# Shaping a nanobody against acyl carrier protein

A methionine sits on a helix of the target, an acyl carrier protein from Bacillota, with a leucine, a valine and many acidic side chains nearby. The binder is a nanobody directed at this surface.

Target sequence: MDYLETVIDLISKNLEVPKEKLNAQTDIVNDLDADSLDLVEMVMNIEDEFDIQIDDDVLVNLHTIGDVARELEELDTNR

Starting nanobody: DVQLQASGGGSVQAGGSLRLSCVASQNLANARLMGWYRQVPGSQRERVALIYRDDTSYAGSVEGRFTISRDNAKNSIYLQMNNLKPEDSAVYYCRAYIGRNYWGQGTQVTVSS

Here is the predicted structure of the unmutated complex.
């Protein structure tokens, strides 16, 4: 599974940002100007896509799309 | 399967209040996400208020005027809407995520000036 591409697709749909503007270095809060509803629904959609639950103390350390993709790969393959 | 039944919509003058209810066919205590969305014909459905992991979040246009809440004993979620504006007119849908997404059928809110 291409975790980076999957995360980019989910974020593009959730925030209505063209996929061409997103990459592993994109900072979700600082570069994308997401509000609290955007972040909540994005996390839930990611958890649904991968059938996982991300702990809150993990979420606070995920800053870029690449960070999210890397963490999801770890959670998905280690369960 | 979970079924959601939305109610409480209606017509009200600007400045008025309405309380929307959404009753689930089963217990909501384990719902990961619950919330209210709204849609005006010809537009995409927009988020209004969410409960996620017991935290509430609101769209900026309704913050301070709307309050989302839940009553697990009644398998219900609510949206208290105060100081209503014509811009709040829409069909309001409730949503619950319990292993998958479930949507209510919607309830119409019409606010006249």
């Amino acid at each position: 599974m291409d975790y980076l591409e999957t995360v980019i697709d989910l974020i593009s749909k959730n925030l209505e940002v063209p996929k061409e503007k997103l990459n592993a270095q994109t900072d979700i809060v600082n570069d994308l100007d997401a509000d609290s509803l955007d972040l909540v629904e994005m996390v839930m959609n990611i958890e649904d896509e991968f059938d996982i639950q991300i702990d809150d103390d993990v979420l606070v350390n995920l800053h870029t799309i690449g960070d999210v993709a890397r963490e999801l790969e770890e959670l998905d393959t280690n369960r | 399967d979970v079924q959601l039944q939305a109610s409480g919509g209606g017509s009200v003058q600007a400045g008025g209040s309405l309380r929307l209810s959404c009753v689930a066919s089963q217990n909501l205590a384990n719902a990961r996400l619950m919330g209210w969305y709204r849609q005006v014909p010809g537009s995409q459905r927009e988020r209004v208020a969410l409960i996620y992991r017991d935290d509430t979040s609101y769209a900026g246009s309704v913050e301070g005027r709307f309050t989302i809440s839940r009553d697990n004993a009644k398998n219900s979620i609510y949206l208290q809407m105060n100081n209503l504006k014509p811009e709040d007119s829409a069909v309001y849908y409730c949503r619950a995520y319990i292993g998958r997404n479930y949507w209510g059928q919607g309830t119409q809110v019409t606010v006249s000036s």

All structures and binding outcomes here are predictions, untested by experiment. Numbering runs sequentially along each chain, without an antibody scheme.

At the start, binder L33, Y52 and Y97 lie against the target's M44, while framework residues Y37 and R47 engage target E41. Each round modifies the parent, meaning the best design so far.

## Round 1: S57K/Y97N

Q: Is the predicted effect of S57K/Y97N on affinity positive, negative or null?

A: Positive, and both substitutions carry forward. In CDR2, S57 only rests on target L37, whereas lysine adds salt bridges to target D35 and D38. In CDR3, N97 stays against target M44 but hydrogen bonds to E47 instead of D48. The new charge pairing plausibly helps, though with two substitutions and a shifted pose, credit is uncertain.

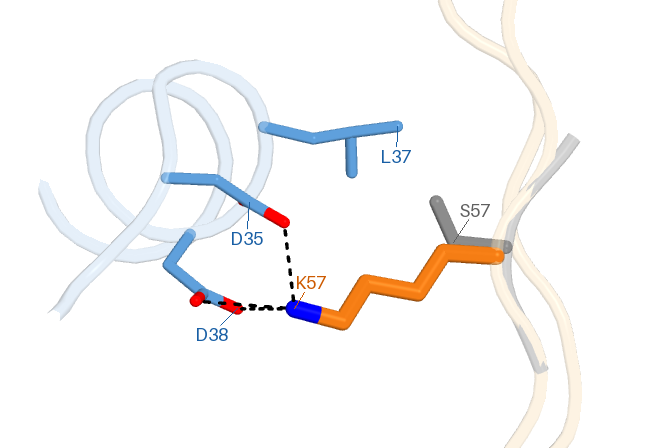
S57K near target D35, L37 and D38 (blue), with the old side chain gray, the new one orange and the old binder laid onto the new pose. Throughout, dashed lines are the polar contacts of just the one model drawn; only those that persist from model to model count as bonds in the text.

## Round 2: Y52E

Q: Briefly: Y52E and predicted binding?

A: It improves, so E52 joins the parent. This CDR2 tyrosine lies against target L37 and V40, which glutamate hardly reaches. Elsewhere, binder L33 gains target V40, and binder R95 gains M44 and a salt bridge to D48, while binder R32 loses contacts. The benefit may come indirectly from this resettling.

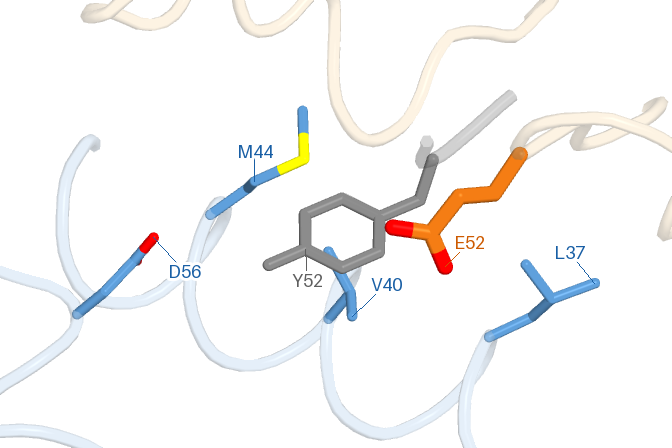
Y52E with target L37, V40, M44 and D56.

## Round 3: K57A/R100G

Q: Is K57A/R100G predicted to be deleterious to binding?

A: Yes, so the parent stays. Alanine cannot keep the salt bridges to target D35 and D38, while CDR3 position 100 only grazes target Q53 before and after. The lost bridges are the likelier cause.

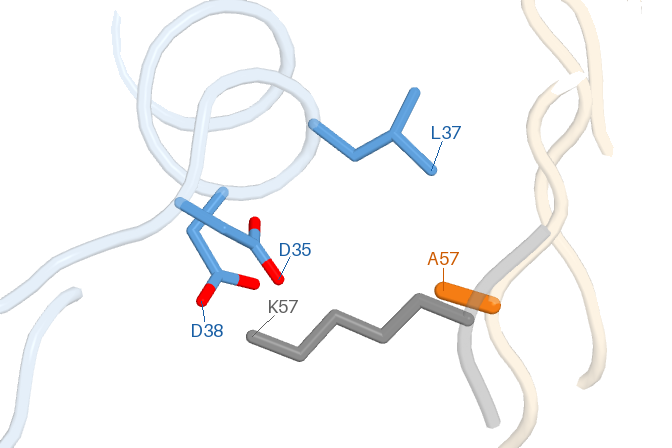
K57A with target D35, L37 and D38.

## Round 4: L33W/D55S

Q: Is the effect of L33W/D55S on modelled affinity positive, negative or null?

A: Strongly negative, and the parent stands. In CDR1, L33 nestles against target V40, E41 and M44, while D55 in CDR2 just brushes target L37. The variant cannot be placed reliably, so its contacts are unknown. Tryptophan may be too bulky here, but it is not tested alone.

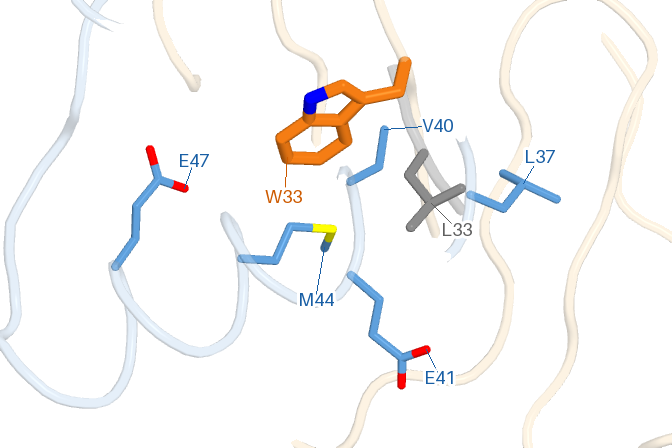
L33W with target L37, V40, E41, M44 and E47.

## Round 5: E52M/R95H

Q: In short, what does E52M/R95H do to computed binding?

A: It impairs it greatly, and neither substitution is kept. In the parent, R95 of CDR3 lies along target M44, hydrogen bonds to its backbone and to N45, and pairs with D48. Histidine, shorter and mostly neutral, probably cannot do all this. However, the variant has no dependable pose, and losing E52 may also matter.

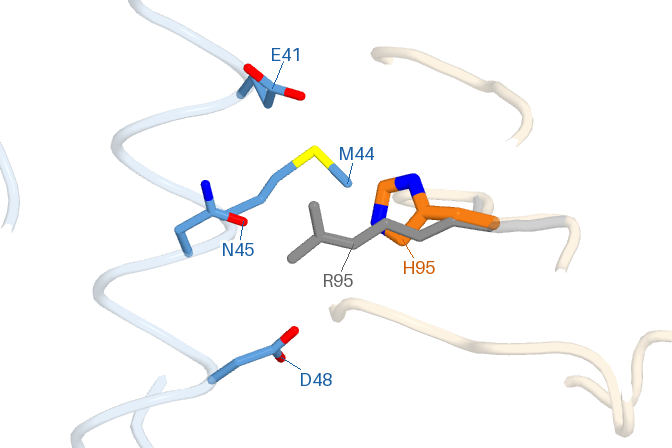
R95H, laid onto the parent's pose, with target E41, M44, N45 and D48.

## Round 6: N97G

Q: Is N97G expected to harm binding?

A: No, it is about neutral, and the parent is unchanged. By now N97 merely leans on target M44, and glycine gives up most of that contact. The asparagine apparently contributes little.

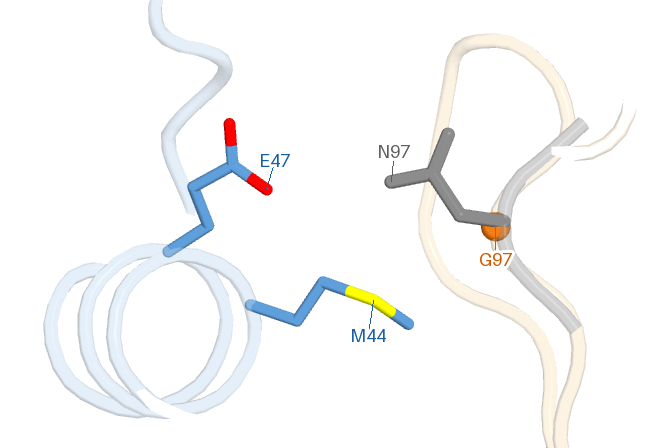
N97G with target M44 and E47.

## Round 7: N97K

Q: Does N97K raise predicted affinity, lower it or leave it alone?

A: It raises it, and K97 carries forward. Lysine keeps the contact with target M44, adding a salt bridge to E47 and a hydrogen bond to the I54 backbone. Its long hydrocarbon stem and charged tip seem suited to a methionine bordered by an acid. Binder R32 and L33 also gain packing.

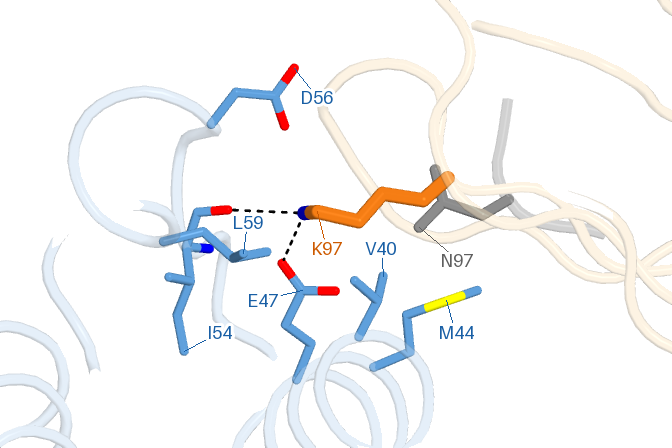
N97K with target M44, E47, I54 and their neighbours.

## Round 8: L33V/E52H

Q: Briefly: L33V/E52H and modelled binding?

A: It falls sharply, so the parent stays. The shorter valine keeps target V40 and M44 but loses L37 and E41, while H52 settles onto target L37. The reduced packing at position 33 may hurt, but its cost cannot be separated from the histidine's.

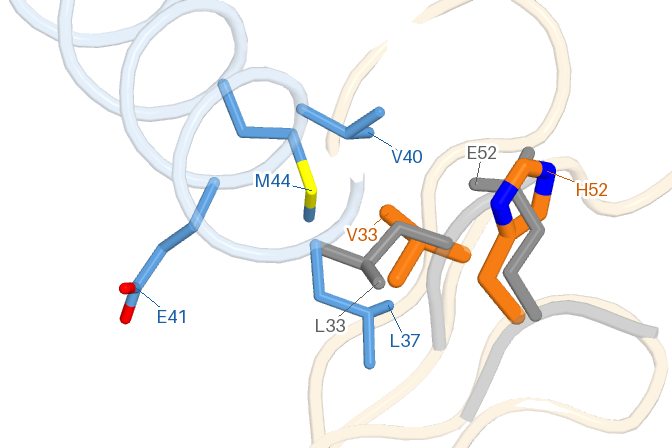
L33V/E52H with target L37, V40, E41 and M44.

## Round 9: N30E/R32T

Q: Is N30E/R32T deleterious to computed binding?

A: Yes, and both CDR1 substitutions are dropped. Position 30 makes no lasting target contact in either form. T32 still meets target V40 but lacks arginine's packing and salt bridge with D56, and binder K97 loses its bond to the target backbone. Removing the arginine is the more probable cause.

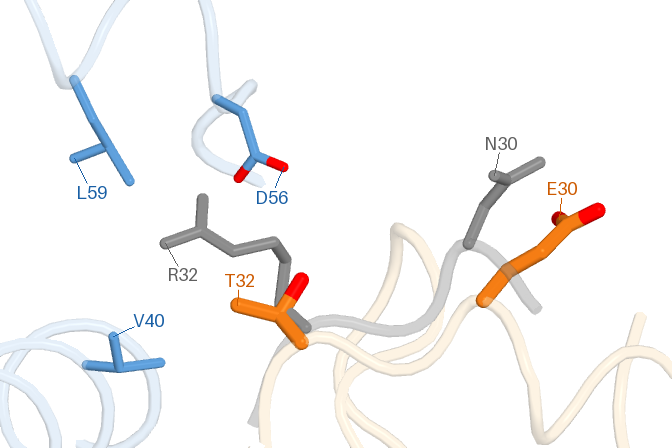
N30E/R32T with target V40, D56 and L59.

## Round 10: R32S/K97F

Q: Is the expected effect of R32S/K97F on affinity positive, negative or null?

A: Strongly negative, leaving the parent in place. S32 lets go of target V40 and D56. F97 covers target M44 but cannot bond to E47 or the I54 backbone. Hydrophobic contact seems a poor exchange for two positive charges on this acidic surface.

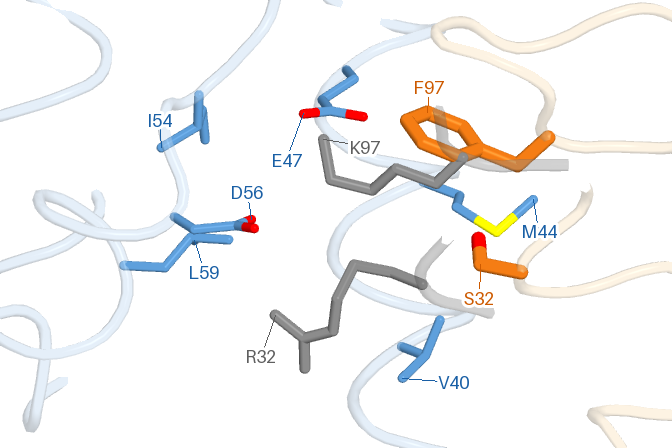
R32S/K97F with target V40, M44, E47, I54 and D56.

## Round 11: E52H/K57A

Q: In short, how does predicted binding fare with E52H/K57A?

A: It is far weaker, and the parent stands. A57 rests on target L37 without the bridges to D35 and D38, and H52 only skims target V40. The drop exceeds that of round 3, which also includes K57A, suggesting that histidine adds a cost, although the parents differ.

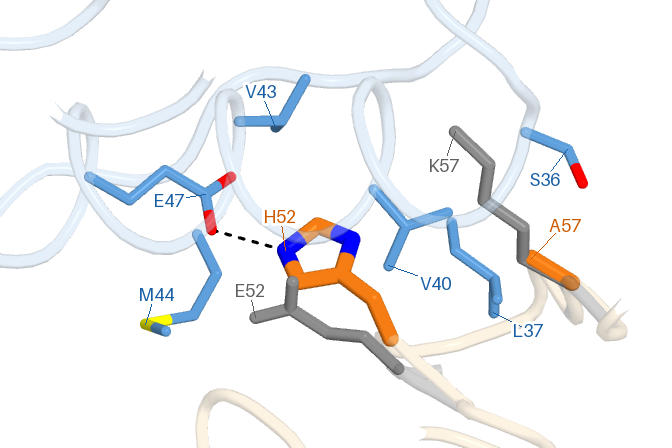
E52H/K57A near target S36, L37, V40 and M44, with the old binder laid onto the new pose.

## Round 12: E52H

Q: Is E52H alone predicted to harm binding?

A: Yes, severely, so E52 stays. Both side chains scarcely reach the target, and the loss of binder D55's contact with target L37 hardly explains so large an effect. E52H could by itself account for the drops in rounds 8 and 11, which leaves the effect of L33V unresolved.

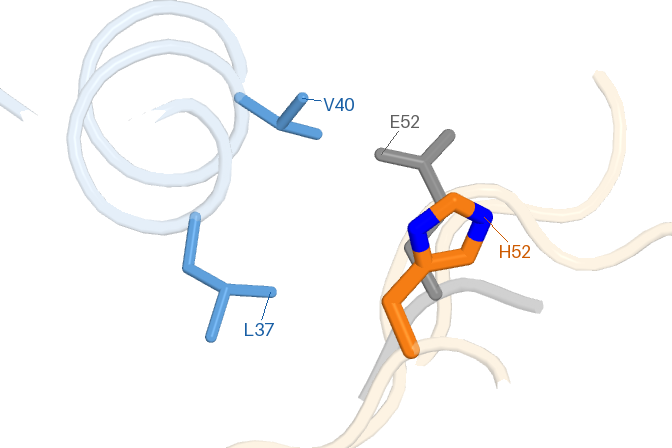
E52H with target L37 and V40.

## Round 13: N101K

Q: Is the effect of N101K on computed affinity positive, negative or null?

A: Negative by a wide margin, so N101 remains. This CDR3 asparagine sits against target M44 and hydrogen bonds to its backbone and to D48. Lysine instead meets target E47, forms a salt bridge with D48 and makes a backbone hydrogen bond to Q53. The new bridge apparently cannot replace the shorter residue's fit at M44.

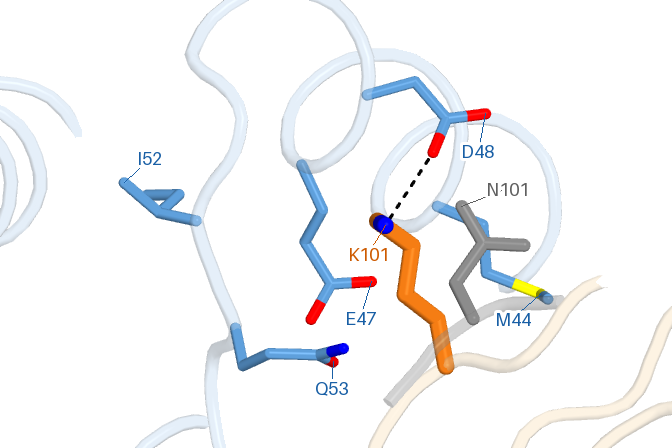
N101K with target M44, E47, D48 and Q53.

## Round 14: E52I/K57H

Q: Briefly: E52I/K57H and expected binding?

A: It is badly impaired, and the parent is retained. The variant has no trustworthy pose to inspect. It gives up both E52 and the lysine that bridges target D35 and D38, and either loss could contribute.

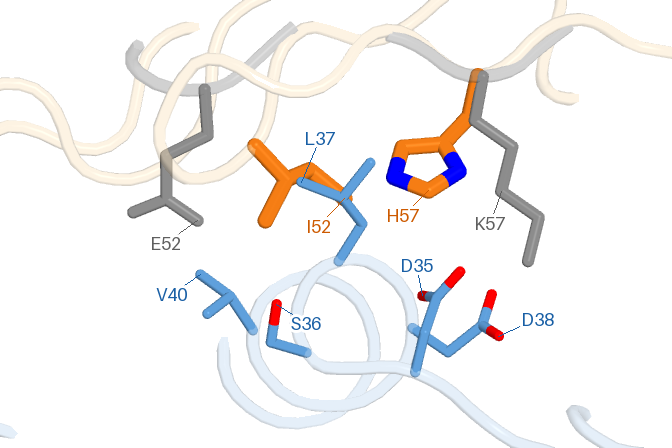
E52I/K57H, laid onto the parent's pose, with target D35, L37, D38 and V40.

## Round 15: R100G

Q: Is R100G deleterious to modelled binding?

A: No, it is roughly neutral, and the parent keeps R100. Arginine rests against target Q53, which glycine hardly reaches, so that contact looks dispensable. This supports K57A as the source of the loss in round 3.

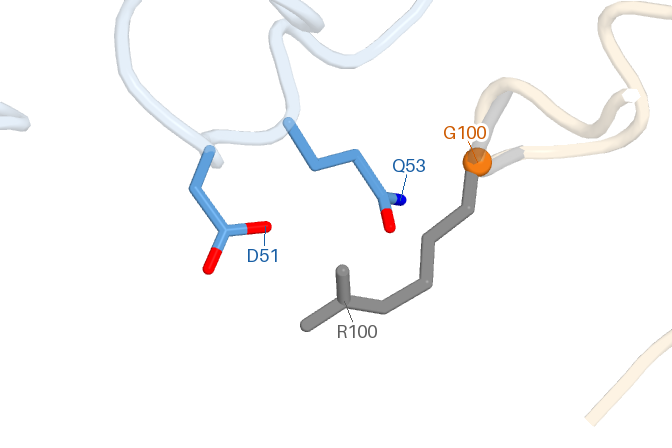
R100G with target D51 and Q53.

## Round 16: E52W

Q: Does E52W move predicted affinity up, down or not at all?

A: Far down, so it is not kept. Tryptophan presses against target S36, L37 and V40, where glutamate makes little contact. More contact need not mean a better fit, and the large ring may disturb how the rest of the binder sits.

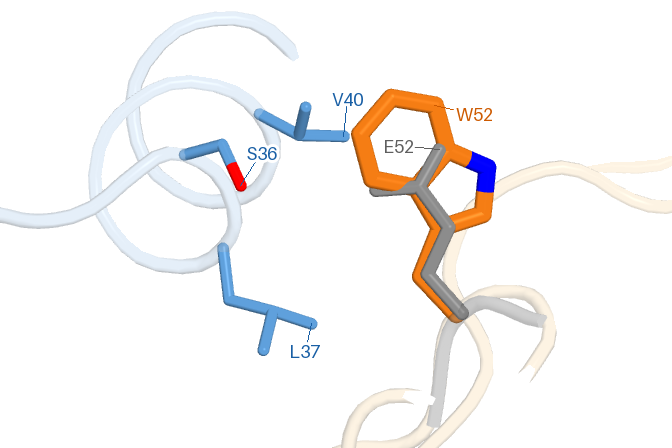
E52W with target S36, L37 and V40.

## Round 17: D55Y

Q: In short, what does D55Y do to computed binding?

A: It has little effect, and D55 stays. Aspartate and tyrosine both lean on target L37, suggesting a tolerant position. A new salt bridge from binder R100 to target D51 brings no evident gain.

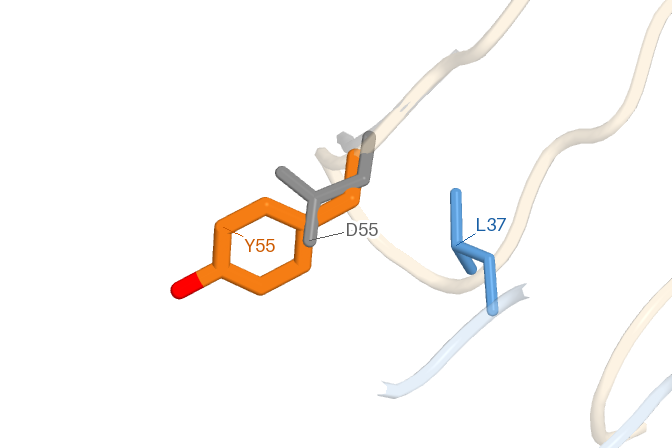
D55Y with target L37.

## Round 18: E52K

Q: Is E52K expected to be deleterious to binding?

A: Yes, and the parent stands. Lysine moves onto target L37, which glutamate only brushes. Reversing the charge costs less than histidine or tryptophan does, so charge alone is unlikely to explain the preference for glutamate. The contacts do not settle it either.

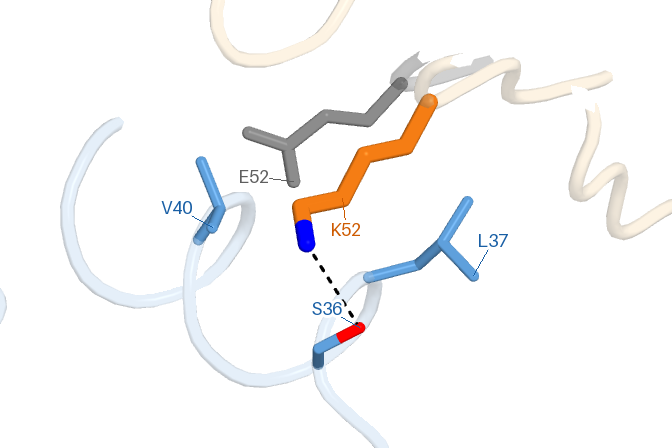
E52K with target S36, L37 and V40.

## The resulting design

The best design is Y52E/S57K/Y97K, reached in round 7. It is predicted to bind far better than the starting nanobody, with moderate confidence in the modelled interface.

Final nanobody: DVQLQASGGGSVQAGGSLRLSCVASQNLANARLMGWYRQVPGSQRERVALIERDDTKYAGSVEGRFTISRDNAKNSIYLQMNNLKPEDSAVYYCRAKIGRNYWGQGTQVTVSS

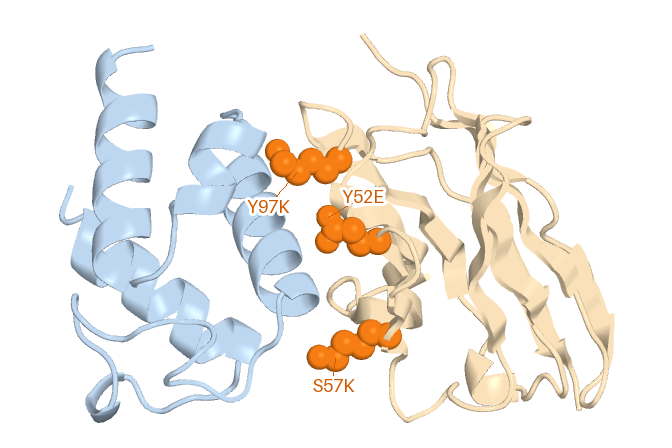
The final complex, with the target pale blue, the binder pale orange and the side chains of Y52E/S57K/Y97K as orange spheres.

## What this target wants

The predictions favor long, positive side chains that reach the acids around a small hydrophobic patch. Binder K57 pairs with target D35 and D38, K97 with E47, R32 with D56, and R95 with D48. Of these, only K97 has its benefit isolated by a single substitution. Binder Y37 and R47 hold target E41, and binder W103 bonds to D48, though none of the three is varied.

On the patch itself, binder L33 spans target L37, V40 and M44, while the short, polar N101 bonds to M44's backbone and D48. At binder position 52, glutamate fares best among the residues tried, despite its slight contact. Binder positions 55 and 100 tolerate the single substitutions tested.

The predictions argue against histidine, tryptophan or lysine at 52, against stripping the lysines and arginines that form salt bridges, and against lysine at 101. Even on this acidic target, positive charge appears to help only where the side chain fits.